Nanobody variants against Arabidopsis OGG1

The surface this nanobody covers on OGG1, a DNA repair glycosylase/lyase from Arabidopsis thaliana, combines helices bearing lysines and arginines with loops, one holding three consecutive asparagines. All structures and binding effects here are model predictions, and experiments might show otherwise.

Target sequence: MKRPRPTSQPSISSTVKPPLSPPVTPILKQKLHRTGTPKWFPLKLTHTELTLPLTFPTGQTFRWKKTGAIQYSGTIGPHLVSLRQRPGDDAVSYCVHCSTSPKSAELALLDFLNAEISLAELWSDFSKKDPRFGELARHLRGARVLRQDPLECLIQFLCSSNNNIARITKMVDFVSSLGLHLGDIDGFEFHQFPSLDRLSRVSEEEFRKAGFGYRAKYITGTVNALQAKPGGGNEWLLSLRKVELQEAVAALCTLPGVGPKVAACIALFSLDQHSAIPVDTHVWQIATNYLLPDLAGAKLTPKLHGRVAEAFVSKYGEYAGWAQTLLFIAELPAQKTLLQSFSQPINKLDESAEVNETSCDTLKP

Starting nanobody: QVQLVESGGGLVQPGGSLRLSCAASGFTFSSYEMTWVRQAPGKGPEWIATITTAGNIMYDDSTEGRFTISRDNAKNTLYLQMTSLKPEDTALYYCARQRKSIFGDFDPFDVRGPGTQVTVSS

Folding the sequences together gives this model.
Amino acid sequence: MKRPRPTSQPSISSTVKPPLSPPVTPILKQKLHRTGTPKWFPLKLTHTELTLPLTFPTGQTFRWKKTGAIQYSGTIGPHLVSLRQRPGDDAVSYCVHCSTSPKSAELALLDFLNAEISLAELWSDFSKKDPRFGELARHLRGARVLRQDPLECLIQFLCSSNNNIARITKMVDFVSSLGLHLGDIDGFEFHQFPSLDRLSRVSEEEFRKAGFGYRAKYITGTVNALQAKPGGGNEWLLSLRKVELQEAVAALCTLPGVGPKVAACIALFSLDQHSAIPVDTHVWQIATNYLLPDLAGAKLTPKLHGRVAEAFVSKYGEYAGWAQTLLFIAELPAQKTLLQSFSQPINKLDESAEVNETSCDTLKP
Amino acid sequence: QVQLVESGGGLVQPGGSLRLSCAASGFTFSSYEMTWVRQAPGKGPEWIATITTAGNIMYDDSTEGRFTISRDNAKNTLYLQMTSLKPEDTALYYCARQRKSIFGDFDPFDVRGPGTQVTVSS
Repeated sequence: MKRPRPTSQPSISSTVKPPLSPPVTPILKQKLHRTGTPKWFPLKLTHTELTLPLTFPTGQTFRWKKTGAIQYSGTIGPHLVSLRQRPGDDAVSYCVHCSTSPKSAELALLDFLNAEISLAELWSDFSKKDPRFGELARHLRGARVLRQDPLECLIQFLCSSNNNIARITKMVDFVSSLGLHLGDIDGFEFHQFPSLDRLSRVSEEEFRKAGFGYRAKYITGTVNALQAKPGGGNEWLLSLRKVELQEAVAALCTLPGVGPKVAACIALFSLDQHSAIPVDTHVWQIATNYLLPDLAGAKLTPKLHGRVAEAFVSKYGEYAGWAQTLLFIAELPAQKTLLQSFSQPINKLDESAEVNETSCDTLKP
Repeated sequence: QVQLVESGGGLVQPGGSLRLSCAASGFTFSSYEMTWVRQAPGKGPEWIATITTAGNIMYDDSTEGRFTISRDNAKNTLYLQMTSLKPEDTALYYCARQRKSIFGDFDPFDVRGPGTQVTVSS
């Protein structure tokens, strides 16, 4: 007779899940203020410090949506914000749709954008170290590395293994729907990312039925491992901002489903580990084109994984992860087409390789 | 020789139906997640749906309710049942095998078929 209440009663509709029991600690909930008529304010970042299409739809986050021709929207903690970048404007603009306060939303946005780090200064340094970087970067300014919440970043990248961006985005949307709904923009729902406690109430079977496949076991296992951390799992993740990269990666790799590539993503995009290099076969090809040409044609092995990371750090220094991020973006189809238009006109006739360049070198350092 | 070969495309009128098949050979089909992708002229590839090894499914929102992915592991075959076809569904449709790299690659597919053309026109 003293059975606990069921923690869920699934609705007949599989697309809608009833709310779970009230949170364990509801006393500290902050008031949220919603804005019906958005006002736009300039962000103190120029287009050379932040270019939205080179920052958001590039695989470092899956929680930001293109909500207009020149607009991206997403959440940072309890804040729902939009960014837009008008042609001809020097500065990016933002507006706040939902927040604990407009000032705290602005501060959270600047922190999320790593706004204290000058991209112009980094790219000047990278260009001195590698003149080919300078030529490439001339056309692809404003590709920032974001500073995401560590738990949010971790769960997103557990979804990312051997997966395409659209499917990752659907998985991340499912996880996001477990959190507090903050508003809708352009037909997209926006949620505060769920707490570790809320995530712990989702079973492996629920994730599998939602189409996560084998990643379901990794998410639930990682959530359980984080809940067992002394002092709390969020605090444990945050503490990794204060240790050396190799220690942070080793600690992250103790979590289910976190291998070296996923650990480096979390380190780079959430733990202030600016020299982290997320190595996979895609980054391998970039590395053999730019840094290790004597290994072109060889297959990436676990032994070569470390050599790729060392090559980037040796070349670009303590912000090598930012340099690698730009080189990765330059190889995306949309940017690759754009870069070729700056090099020379399209020519369908053959080109004798040598001279004209069959060389992709004009797009690589 | 790992291979994927699609069939079942063709010309169909708006509102019509087609069933696409993807015959797999040279690998253990049942151990891979499988995906349908389409690509219209002048556009990038568009993910349609993925079916897991256990048969669970995820659809892109634009085709959910009209398209149904399924697999028959005994026949090494992936299917896409399409209904209520619209002119904007005109594209090359191909199946793809999801990668199982130990590096957790962000590049999702290691084998894809040549595709089958679907044209929706009156």

Residues are numbered sequentially along each chain, not by an antibody scheme. Each variant is built on and compared with the baseline, the best design so far, and every swap is in the binder.

What does methionine in place of Ile102, in CDR3, do?

Prediction: It probably weakens binding. Isoleucine has no steady contact, while methionine reaches target Tyr218, but the binder shifts and its Tyr59 loses a backbone hydrogen bond to target Lys170.

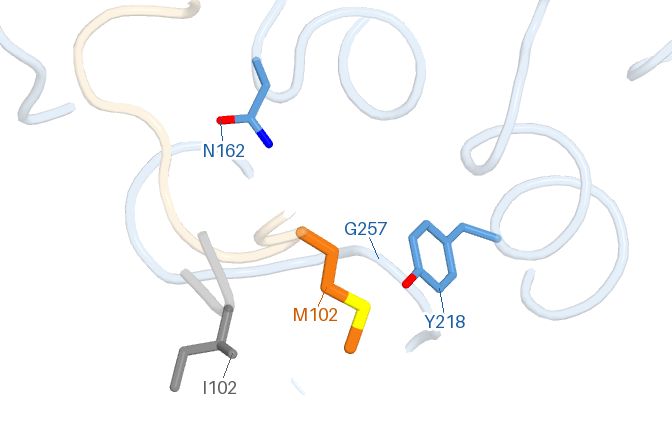
Methionine (orange) in place of Ile102 (gray), with target Asn162, Tyr218 and Gly257 in blue. Here and below, any dashes link polar atoms that lie close in one sampled model; a bond that most other predictions lack is treated as absent in the text.

What about lysine in place of Phe109, also in CDR3?

Prediction: The swap weakens binding greatly. Phenylalanine only grazes target Asn164, and the variant cannot be placed reliably, so contacts do not explain the loss. The ring may support the binder's own loop.

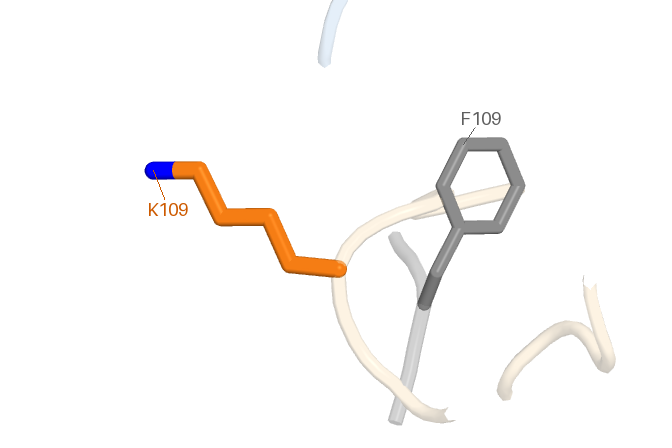
Lysine in place of Phe109, with no target residue near enough to draw.

How does glutamate in place of Ile102 fare?

Prediction: It strengthens binding and joins the baseline. Neither side chain holds a steady contact, leaving the cause unclear, though the pose moves and binder Met58 meets target Phe212.

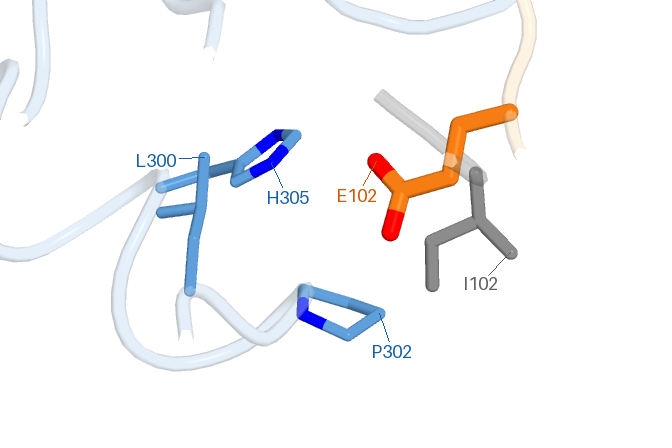
Glutamate in place of Ile102, with target Leu300, Pro302 and His305.

What follows from aspartate in place of Asn56 in CDR2, with tyrosine in place of Asp105 and arginine in place of Pro108 in CDR3?

Prediction: Together they weaken binding sharply. In the baseline, Asn56 and Asp105 hydrogen-bond to the backbones of target Arg208 and Thr281 respectively, and Pro108 lies against target Asn162 to Asn164. No dependable pose emerges, perhaps because the bulkier CDR3 residues do not fit.

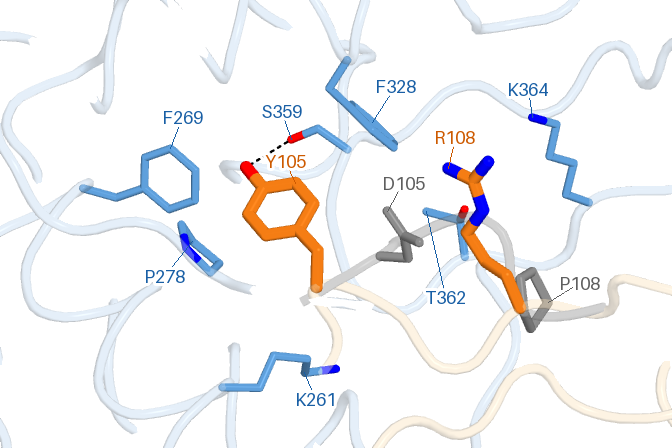
Tyrosine in place of Asp105 and arginine in place of Pro108, with target Lys261, Phe269 and Phe328.

How about aspartate in place of Glu33 in CDR1, with tryptophan in place of Gln98 in CDR3?

Prediction: Binding weakens greatly. Glu33 forms salt bridges with target Arg167 and Arg215, and Gln98 hydrogen-bonds to the backbone of target Asn162. A shorter acid might not reach, or the large ring might clash, but the variant's pose is too uncertain to tell.

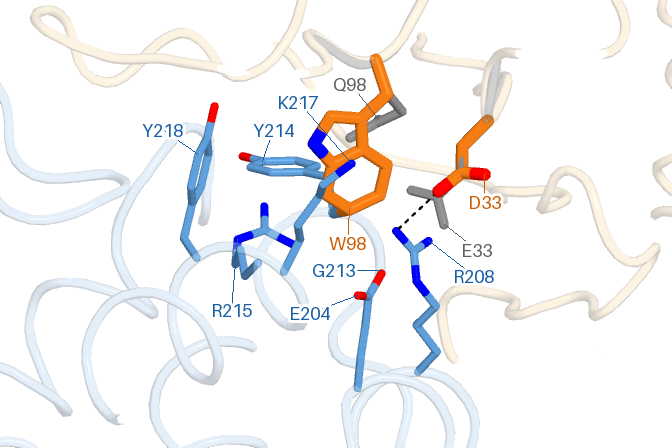
Aspartate in place of Glu33 and tryptophan in place of Gln98, with target Arg208, Tyr214 and Arg215.

What happens with methionine in place of Asn56 and asparagine in place of Tyr59 in CDR2, plus lysine in place of Asp107 in CDR3?

Prediction: These swaps weaken binding slightly. Met56 still touches target Lys209 but loses the hydrogen bond to target Arg208. Asn59 keeps the bond to target Lys170, which needs only the binder's backbone. Lys107 gains contacts with target Thr281, His282 and Asp361, apparently without compensating.

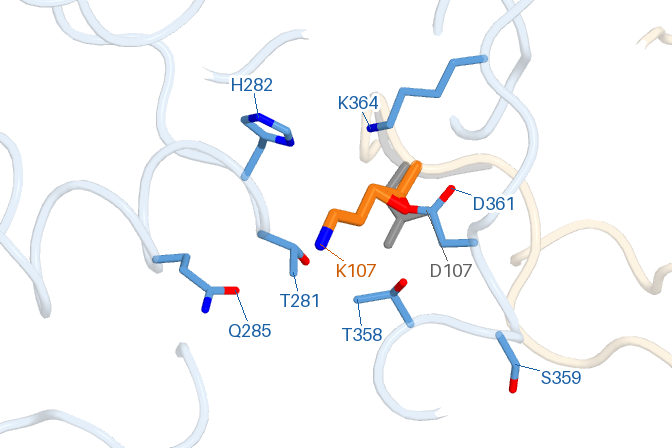
Lysine in place of Asp107, with target Thr281, His282 and Asp361.

What about aspartate in place of Asn56 and threonine in place of Ile57 in CDR2, with glutamine in place of Lys100 in CDR3?

Prediction: They strengthen binding slightly, and all three carry forward. Asp56 trades the hydrogen bond to target Arg208 for a salt bridge with target Lys209, while positions 57 and 100 remain marginal contacts. An acid plausibly suits this basic patch, though no swap is tested alone.

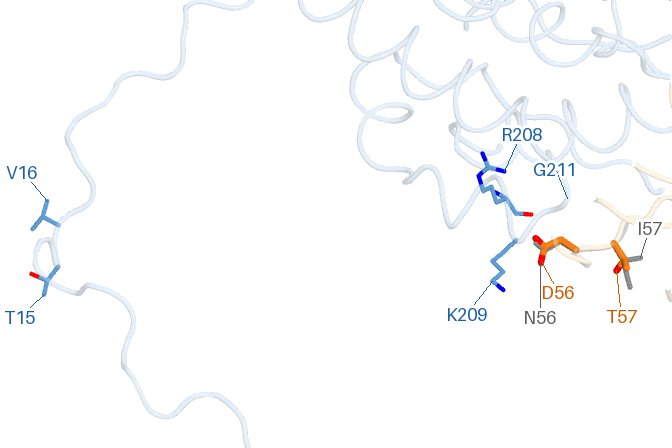
Aspartate in place of Asn56 and threonine in place of Ile57, with target Arg208, Lys209 and Gly211.

What do glutamate in place of Gln98 and serine in place of Arg99 do in CDR3?

Prediction: The pair weakens binding. Glu98 gains salt bridges with target Arg167 and Arg215 but gives up the hydrogen bond to target Asn162, which Ser99 only brushes where arginine packed. Binder Glu33 already pairs with both arginines, so another acid may add little.

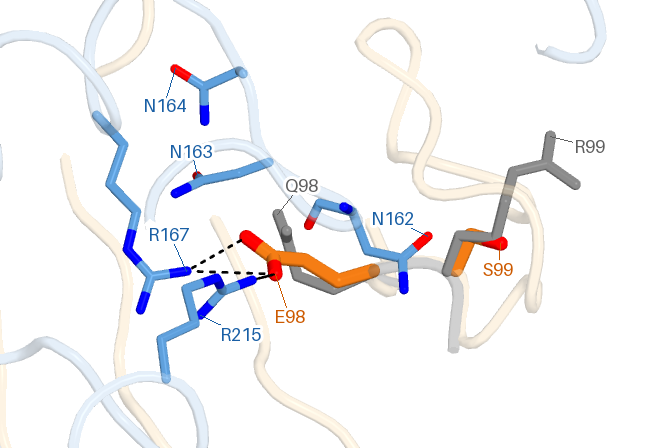
Glutamate in place of Gln98 and serine in place of Arg99, with target Asn162, Arg167 and Arg215.

How does lysine in place of Glu33 fare?

Prediction: It weakens binding severely, leaving no trustworthy pose. A positive charge replaces the partner of target Arg167 and Arg215, likely turning attraction into repulsion.

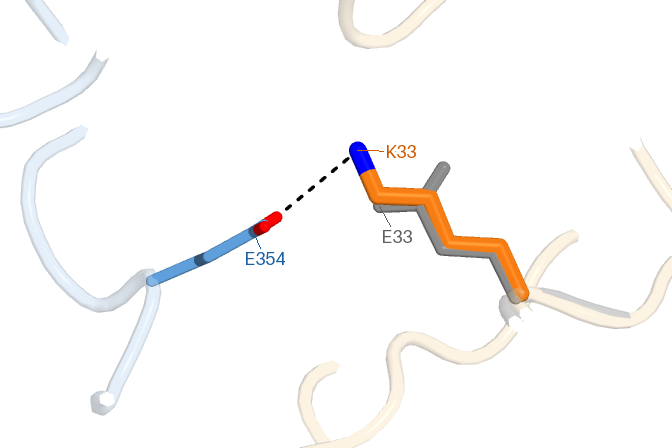
Lysine in place of Glu33, with target Glu354.

What comes of threonine in place of Arg99 with histidine in place of Phe109?

Prediction: Binding weakens. His109 rests against target Asn164 and Cys360, but Thr99 scarcely reaches target Asn162. As the pose shifts, binder Gln98 loses its hydrogen bond and framework Trp47 leaves target Asn164 and Lys170, which may outweigh the gains.

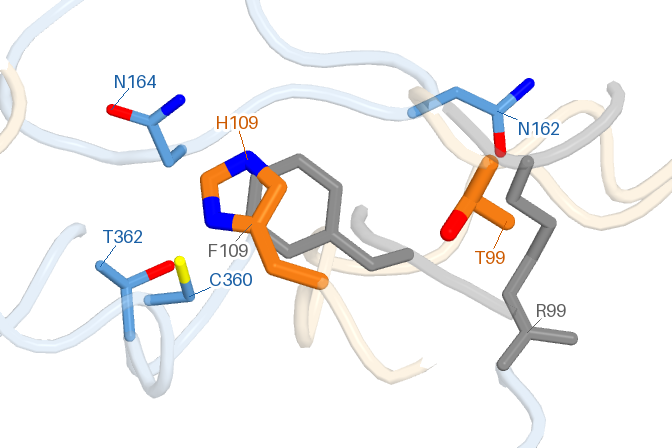
Threonine in place of Arg99 and histidine in place of Phe109, with target Asn162, Asn164 and Cys360.

And glycine in place of Arg99 with glutamate in place of Asp107?

Prediction: This variant strengthens binding and becomes the baseline. Asp107 only skims target Thr281, whereas Glu107 hydrogen-bonds to the backbones of target Asn163 and Ile165 and touches Asn164 between them. Gly99 loses most contact with target Asn162, but its flexibility may help the loop settle. Either swap could be responsible.

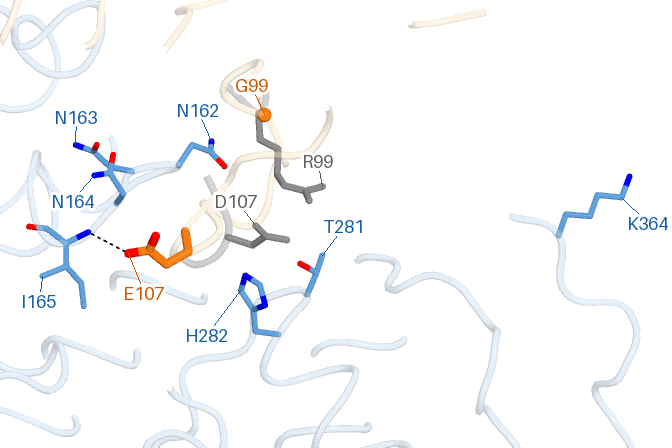
Glycine in place of Arg99 and glutamate in place of Asp107, with target Asn162 to Ile165.

What does serine in place of Pro108 do?

Prediction: Binding is essentially unchanged, and the baseline stays. Proline's packing against target Asn162 to Asn164 partly gives way to hydrogen bonds with the backbones of the first two, seemingly an even trade.

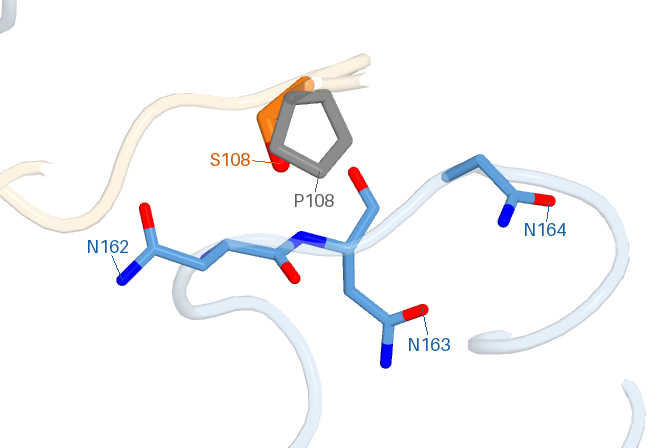
Serine in place of Pro108, with target Asn162, Asn163 and Asn164.

How about methionine in place of Phe106, in CDR3, with glutamine in place of Pro108?

Prediction: The combination weakens binding. Met106 still sits among target Phe62, Ile165, Ile168 and Phe328, but its backbone loses hydrogen bonds to target Asp280 and His282. Gln108 leaves the asparagines for target His282 and Asp350. Hydrophobic contact alone may not keep the loop seated.

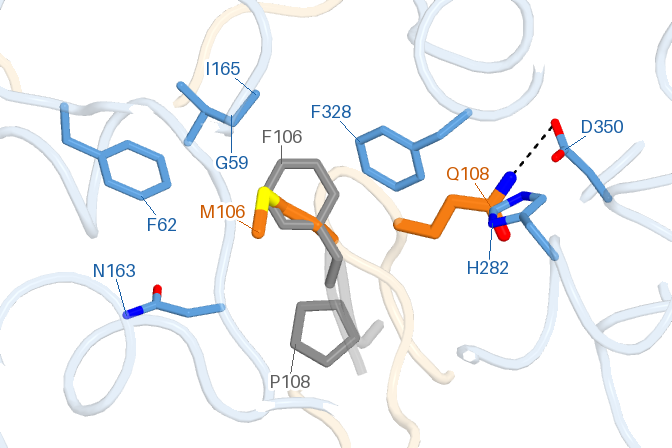
Methionine in place of Phe106 and glutamine in place of Pro108, with target Phe62, His282 and Phe328.

What happens with valine in place of Phe103 and asparagine in place of Gly104, both in CDR3?

Prediction: Binding holds about level, and neither swap is kept. Valine retains target Leu300 and Pro302 but loses target Asp280, Thr301 and His305. Asn104 still bonds to target Asn162 and Lys261 and adds contact with target Ser161, possibly offsetting that loss.

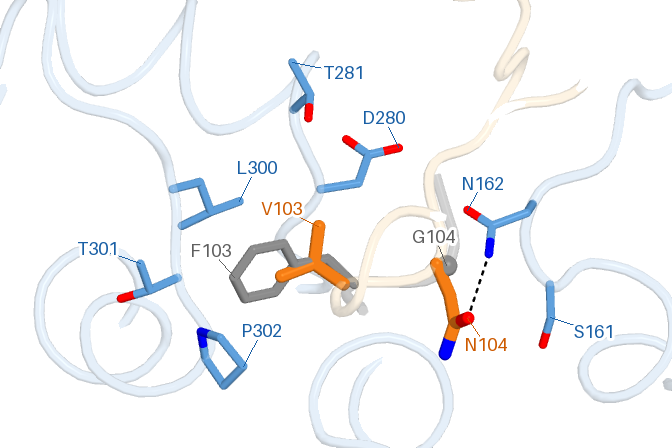
Valine in place of Phe103 and asparagine in place of Gly104, with target Ser161, Asn162, Leu300 and Pro302.

The best design carries Asp56, Thr57, Gly99, Gln100, Glu102 and Glu107, and is predicted to bind far more strongly than the start, with a confidently modelled interface.

Its sequence: QVQLVESGGGLVQPGGSLRLSCAASGFTFSSYEMTWVRQAPGKGPEWIATITTAGDTMYDDSTEGRFTISRDNAKNTLYLQMTSLKPEDTALYYCARQGQSEFGDFEPFDVRGPGTQVTVSS

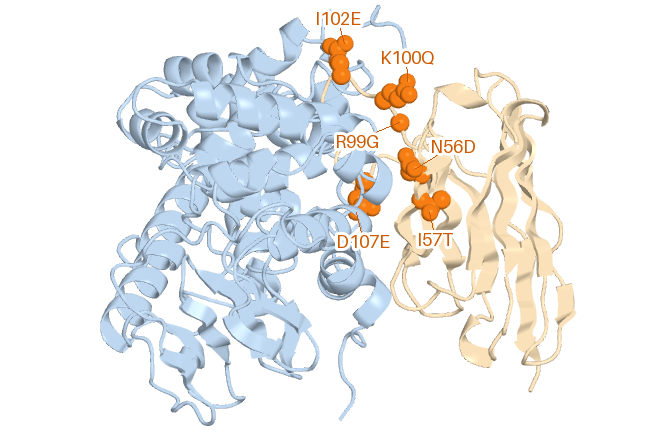
The final complex, with the target pale blue, the binder pale orange and side chains that differ from the start as orange spheres.

The predictions favor acids facing this target's basic helices: binder Glu33 at target Arg167 and Arg215, and framework Asp61 and Glu64 at target Lys170, with binder Trp47 and Met58 packing alongside. Binder Asp56 fits beside target Arg208 and Lys209, although its salt bridge is absent from the final model.

In CDR3, they favor hydrogen bonds to the target's asparagine loop from Gln98, Glu107 and the backbone between them, plus Phe106 in the target's hydrophobic cluster. Binder Glu102 and Phe109 are preferred despite little contact, position 108 accepts compact proline or serine, and positions 103 and 104 allow some variation. The predictions argue against lysine at binder position 33 or 109 and, less certainly because those swaps come in combinations, against replacing Gln98 or putting large side chains at 105 and 108.